Scientist: We start from a 70-residue minibinder: QSLEEILERIARALGRRVSRRTLRRLRRRIERLDYKRDPREVREAFREVLGISDAEAHDAFLIFIAEILQ

Its target is a bacterial DUF1289 domain-containing protein: MMGPKEMLAQKARAAYAPRAEEEPVLSPCISVCRMTPDRSHCEGCFRTIDEIRAWSKSDAPQRLAIWNALLERAGIAATAP

Predicted structure:
Amino acid sequence: MMGPKEMLAQKARAAYAPRAEEEPVLSPCISVCRMTPDRSHCEGCFRTIDEIRAWSKSDAPQRLAIWNALLERAGIAATAP
Amino acid sequence: QSLEEILERIARALGRRVSRRTLRRLRRRIERLDYKRDPREVREAFREVLGISDAEAHDAFLIFIAEILQ
């Protein structure tokens, strides 16, 4: 059974892969509908609420910056594009 | 702050401008639900009423939880 961090690592590889100009950065959502007890971040995607609020209006560089931050929070080695 | 005000802020965060009629529809769907028991149904209400993607509905749900616990 793949855990949340493994699912994120797999999605990160896709999110940092080369994309067509019009193709959006893959969302880190893995359908975990819970925040940590202290509400600092989502237990699934490791984004903060502010990052979640910002996602829809963020362009590709901003979305990748959110990916960088969530991967660091999760302790997952980032793969730079 | 009312439930409709929270829902309006969520729609704005997703880049959506929604009418008061749409917000009332969304409120009516959500107020009948217990988000702890029925998280998928709350998420589906966002998705269906606002016409957004599954990923956006998940984000809407997390923002909703954050707002109601404030």

How does the binder sit?

Colleague: Mainly through helix 4, which lies across target loop residues, including C29, C33 and M35, and the helix bearing I49, I52 and R53. Every structure and binding outcome we discuss is a computational prediction, not a measurement.

Scientist: Binder L62, on helix 4, nestles among target C33, R34, M35, C42 and I52. What does L62→V do?

Colleague: It ranks far lower, with no reliable bound pose. Valine is probably too short to fill this largely hydrophobic pocket.

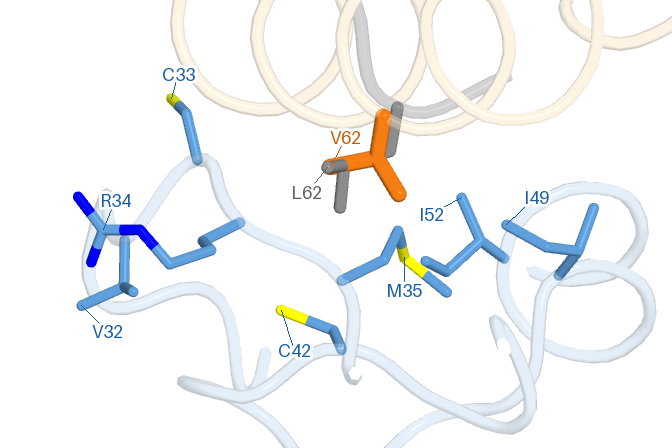
L62→V near target C33, M35 and I52, with the old side chain gray, the new orange and target residues blue. Here and below, any dashes link polar atoms that lie close in one sampled model; the text goes by what most predictions agree on, which may be fewer bonds.

Scientist: What about E44→S, A55→E, L62→A and I63→E? Besides L62's contacts, I63 rests against target I52 and R53, A55 grazes target S27 and C29, and E44 has no steady partner.

Colleague: The predicted effect is strongly negative, and placement becomes uncertain. Stripping hydrophobic bulk from two neighboring positions is a plausible cause.

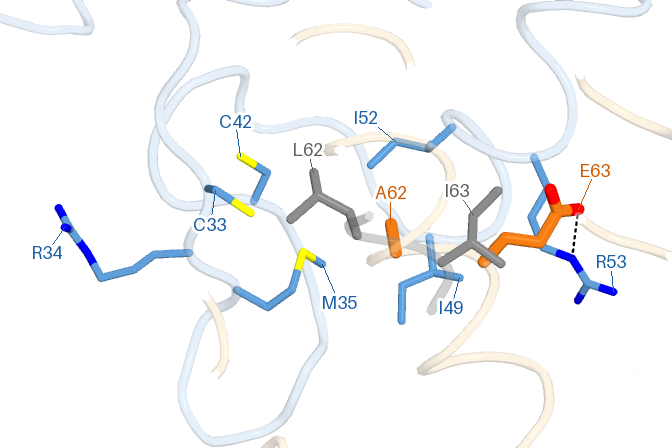
L62→A and I63→E near target M35, I52 and R53.

Scientist: And L14→F, R43→Q, E56→F and E67→S? L14 and E56 brush target S56, R43 on helix 3 touches target C33, and E67 forms a salt bridge with target R53.

Colleague: That variant ranks lower and has no dependable pose. Losing the salt bridge may contribute.

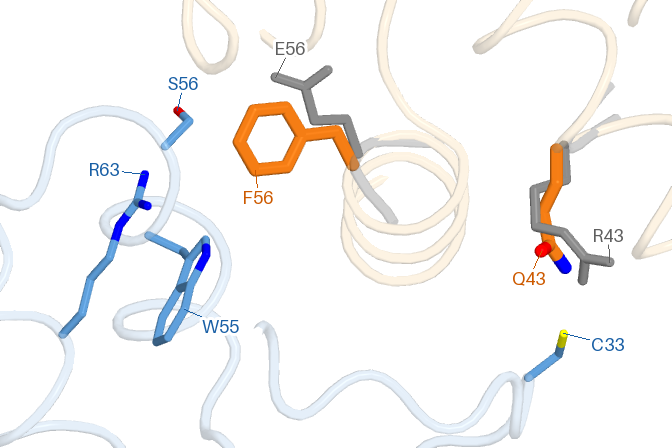
E56→F and R43→Q near target C33, W55 and S56.

Scientist: Take A13→D, L14→K, E56→R and D59→P. The first three only skim the target, while D59 pairs with target R47 and touches I52.

Colleague: They are expected to reduce affinity sharply. No clear pose emerges; proline removes the charge and probably distorts helix 4.

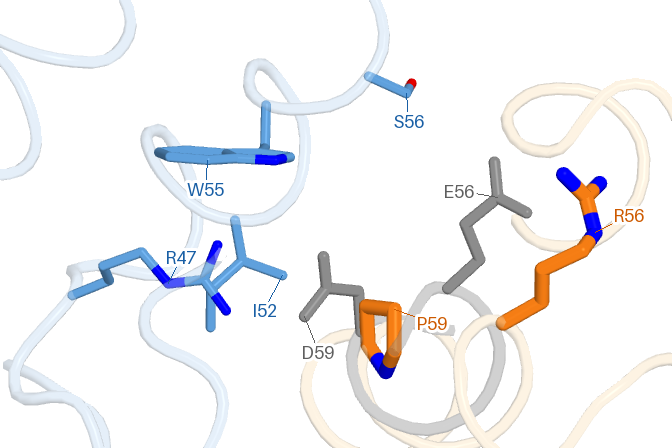
E56→R and D59→P near target R47, I52 and S56.

Scientist: How does E67→G fare alone, at the bridge to target R53?

Colleague: It is predicted to impair binding, leaving the pose unsettled. Glycine both drops the charge and loosens helices, so either could matter.

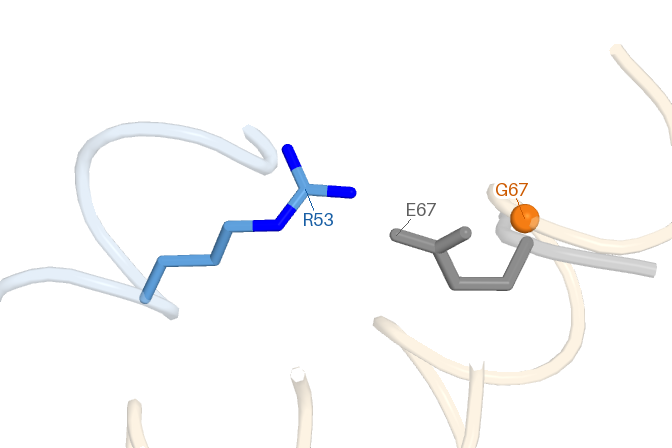
E67→G beside target R53.

Scientist: Consider L14→Y, L62→F, I63→V and E67→P, covering the light touch on target S56, the pocket, and the contacts with target I52 and R53.

Colleague: This ranks much lower, without a trustworthy pose. Phenylalanine might crowd the pocket and proline might break the helix, but their effects can't be separated.

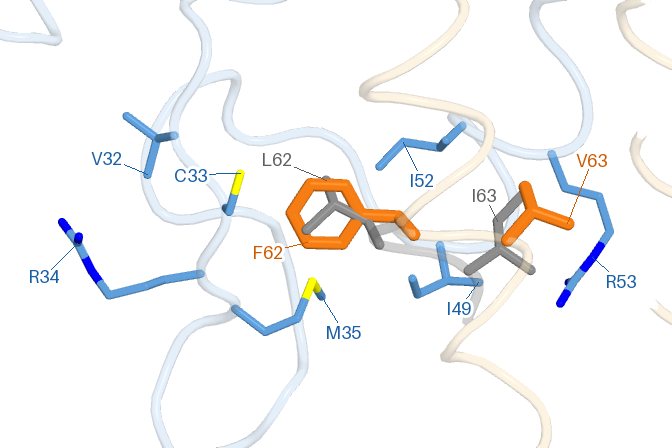
L62→F and I63→V near target C33, M35 and I52.

Scientist: What of L62→M in the pocket, with L69→Q, where leucine leans on target R39?

Colleague: The predicted effect is positive, and this becomes the template, the design we build on. M62 keeps the pocket contacts and Q69 hydrogen-bonds to target R39, although binder H58 lets go of target V32. Methionine's flexibility or the new bond could be responsible.

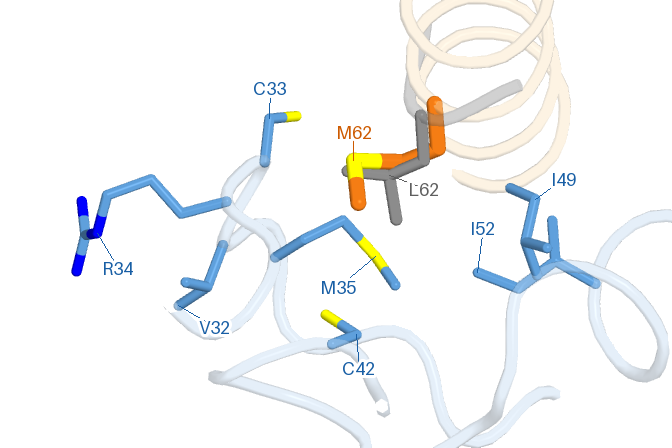
L62→M among target C33, R34, M35, C42 and I52.

Scientist: Now R43→Y, A55→E, D59→R and F61→Y? R43 and F61 touch target C33, A55 touches target C29, and D59 pairs with target R47.

Colleague: They are predicted to impair binding severely, and docking is uncertain. Arginine at 59 would likely repel target R47.

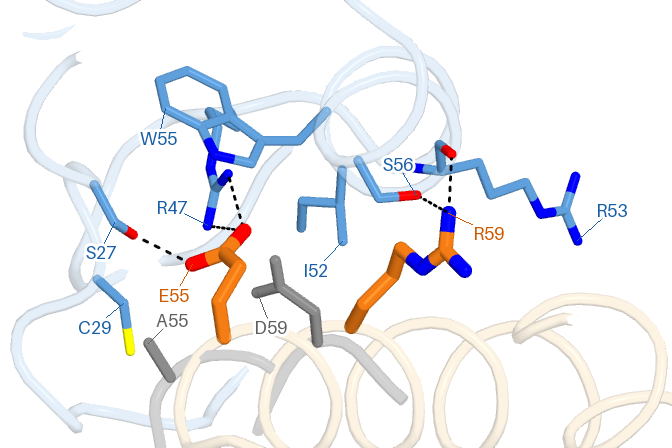
D59→R and A55→E near target C29, R47 and I52.

Scientist: And A66→Q with Q70→Y? A66 meets target I49, and the terminal Q70 just reaches target R53.

Colleague: The pair ranks lower. Q66 still meets I49, Y70 finds no lasting partner, and binder H58 regains its hydrogen bond to target V32. These contacts don't explain the drop.

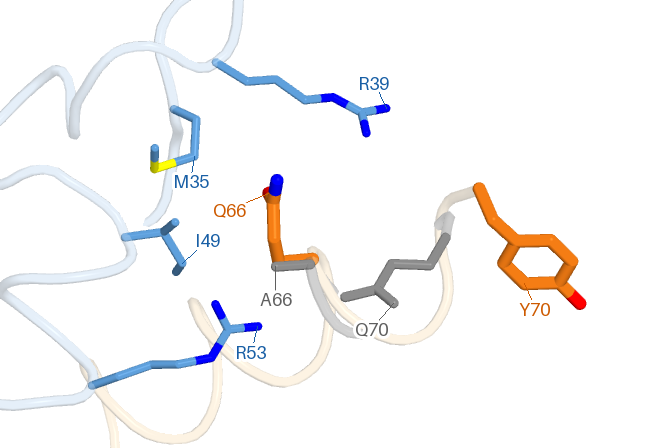
A66→Q and Q70→Y near target I49 and R53.

Scientist: How about D54→E, A55→S, A60→G and A66→Y? D54 and A60 lack steady contacts; A55 and A66 touch target C29 and I49, respectively.

Colleague: Together they are expected to enhance affinity, and all four enter the template. Y66 spans target M35, R39 and I49, with a backbone hydrogen bond to R39. S55 only grazes target S27, H58 leaves target C33, and Q69 loses its hydrogen bond. The broad ring plausibly outweighs those losses, though it isn't tested alone.

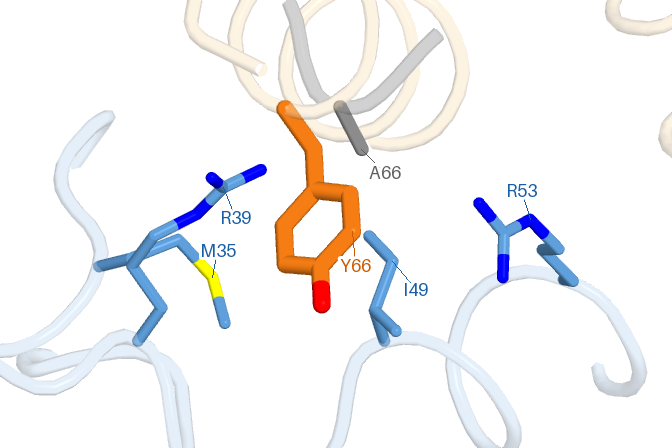
A66→Y near target M35, R39 and I49.

Scientist: What happens with E56→Q and I63→F? E56 skims target S56, and I63 lies against target I52 and R53.

Colleague: The variant ranks far below the template and lacks a convincing pose. Phenylalanine may be too bulky against the target helix.

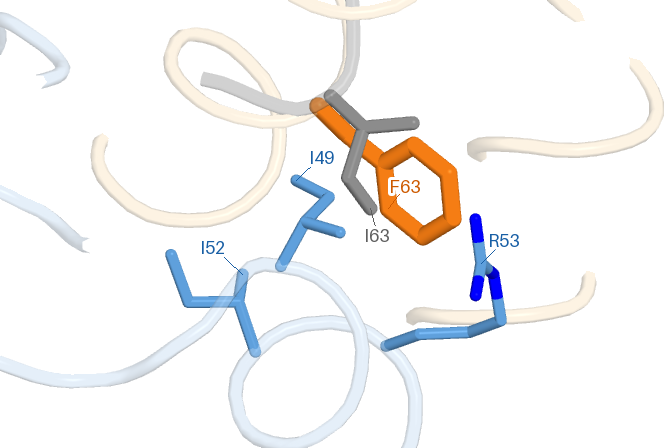
I63→F near target I49, I52 and R53.

Scientist: Then H58→Q, I65→L, Y66→I and Q69→W? H58 touches target C29 and S31 and bonds to V32's backbone. Y66 covers its patch, while I65 and Q69 brush target C33 and R39.

Colleague: The predicted effect is strongly negative, with no secure placement. Losing the ring at 66 or the histidine's contacts could contribute.

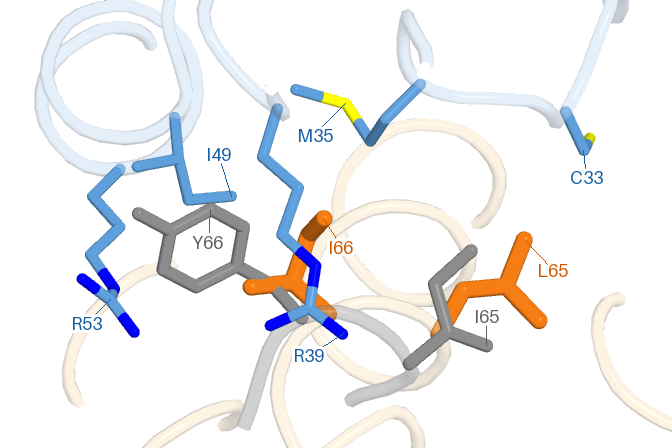
Y66→I and I65→L near target C33, M35 and I49.

Scientist: Suppose we take R12→K, R43→G, Y66→T and E67→Q. R12, on helix 1, has a backbone hydrogen bond to target K57; the others engage target C33, the M35 patch and R53.

Colleague: That is expected to reduce affinity greatly. T66 reaches only target M35, and the other three lose steady contact. The losses probably add up.

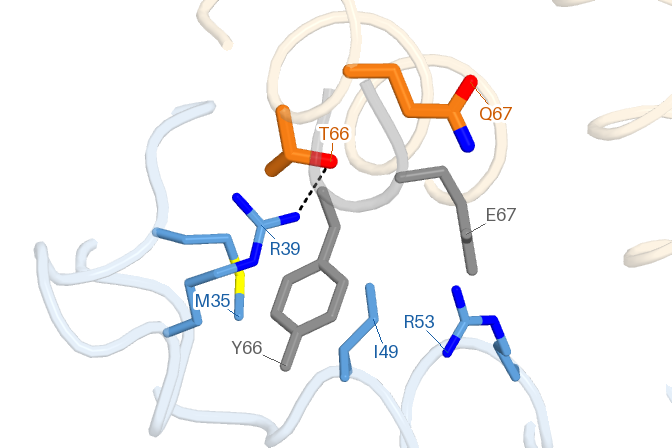
Y66→T and E67→Q near target M35, I49 and R53.

Scientist: And Y66→W alone, where tyrosine covers target M35, R39 and I49?

Colleague: It ranks about level, so the template keeps tyrosine. Tryptophan makes the same contacts; elsewhere, H58 gains target C33 and R12 loses its bond to target K57. Either large aromatic seems to suit this patch.

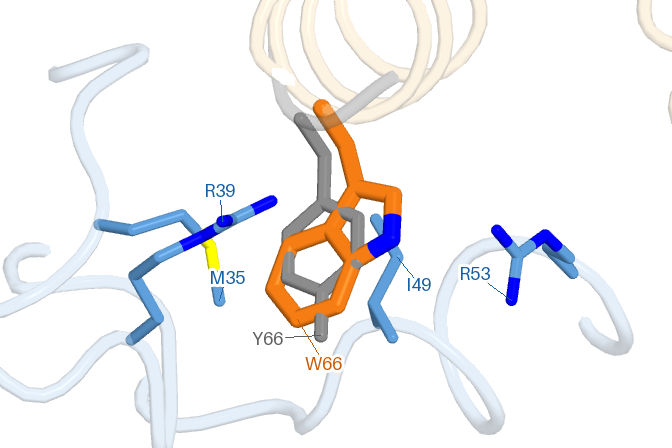
Y66→W near target M35, R39 and I49.

Scientist: What about H58→N? Histidine lies along the target loop at C29 and S31, bonding to V32's backbone.

Colleague: It is predicted to improve binding and joins the template. N58 contacts target C29 and C33 and hydrogen-bonds to S31. The compact amide appears to fit this loop better.

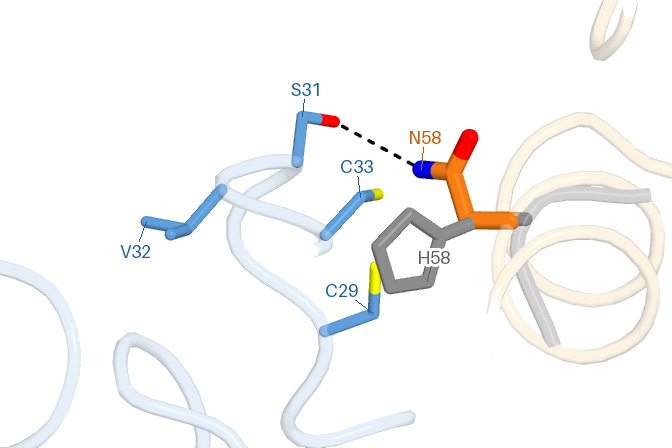
H58→N beside target C29, S31, V32 and C33.

Scientist: How do E54→A, S55→A, N58→H and F61→L fare? E54 and S55 graze that loop, N58 bonds to target S31, and F61 touches target C33.

Colleague: They rank lower. H58 bonds to target V32 instead of S31, and L61 keeps target C33 while R43 loses it. Reverting 58 likely contributes, given its effect alone.

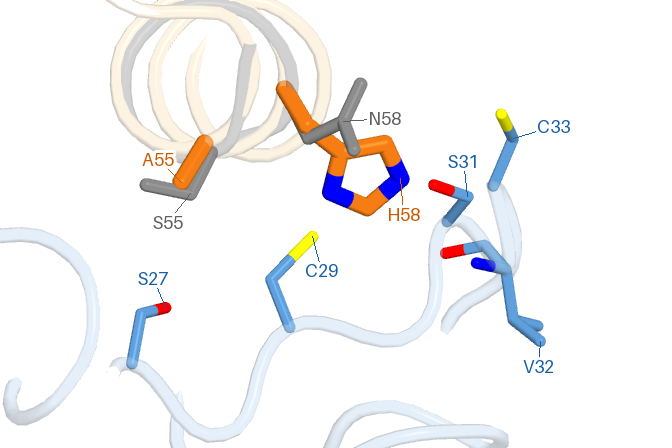
N58→H and S55→A near target S27, C29, S31 and V32.

Scientist: And A13→D, E56→A, M62→V and I65→Q? M62 fills the pocket; the others make only glancing contacts.

Colleague: The predicted effect is negative. D13 gains a salt bridge to target R53, but V62 reaches only target C33 and M35. Valine again seems too short.

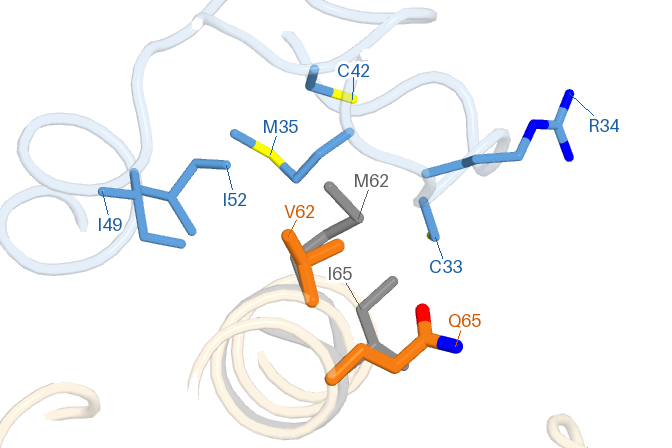
M62→V and I65→Q near target C33, M35, C42 and I52.

Scientist: What of S55→L, E56→N, D59→I and Y66→E? The first two skim the target, D59 pairs with target R47, and Y66 covers its patch.

Colleague: They are predicted to impair binding greatly, and no reliable pose remains. Giving up both a salt bridge and aromatic packing is the likely reason.

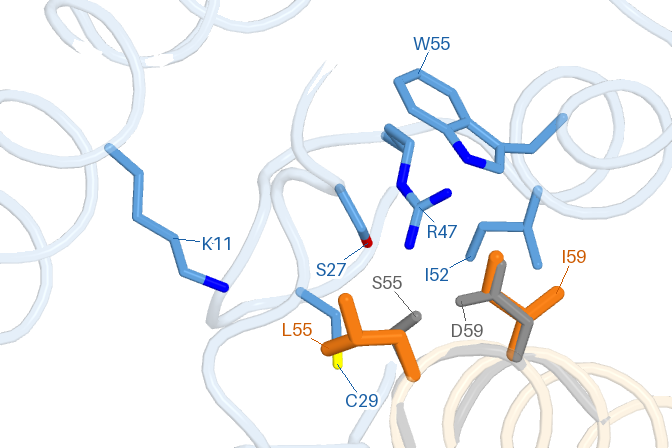
D59→I and S55→L, laid onto the earlier design's pose, near target C29, R47 and I52.

Scientist: Which design comes out best overall?

Colleague: The template carrying D54→E, A55→S, H58→N, A60→G, L62→M, A66→Y and L69→Q. It ranks far higher than the start, with a confidently predicted interface. Its sequence is: QSLEEILERIARALGRRVSRRTLRRLRRRIERLDYKRDPREVREAFREVLGISESEANDGFMIFIYEIQQ

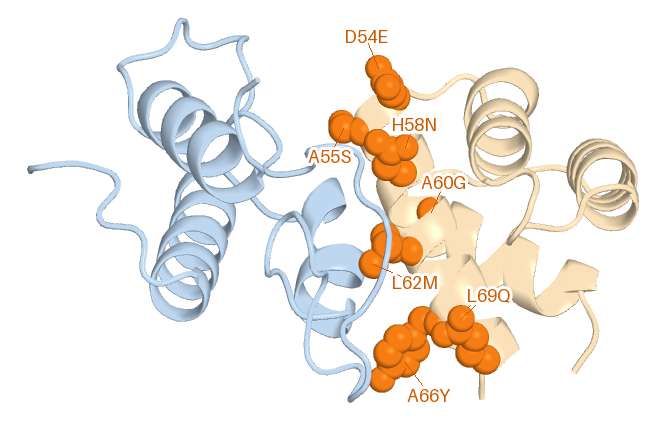
The final complex, with the target pale blue, the binder pale orange and side chains that differ from the start as orange spheres.

Scientist: So what does this target want from a binder?

Colleague: The predictions favor a helix with a hydrophobic center: methionine or leucine at 62 in the pocket, isoleucine at 63 against target I52, and tyrosine or tryptophan at 66 across target M35, R39 and I49. Binder F61 and R43 cover target C33. Around that center, they favor asparagine at 58 for target S31, and acidic residues at 59 and 67 for target R47 and R53.

They disfavor valine at 62 and glycine at 67. Combined substitutions also suggest, less firmly, avoiding phenylalanine at 62 or 63, nonaromatic replacements at 66, loss of either acid, and proline in the binding helix.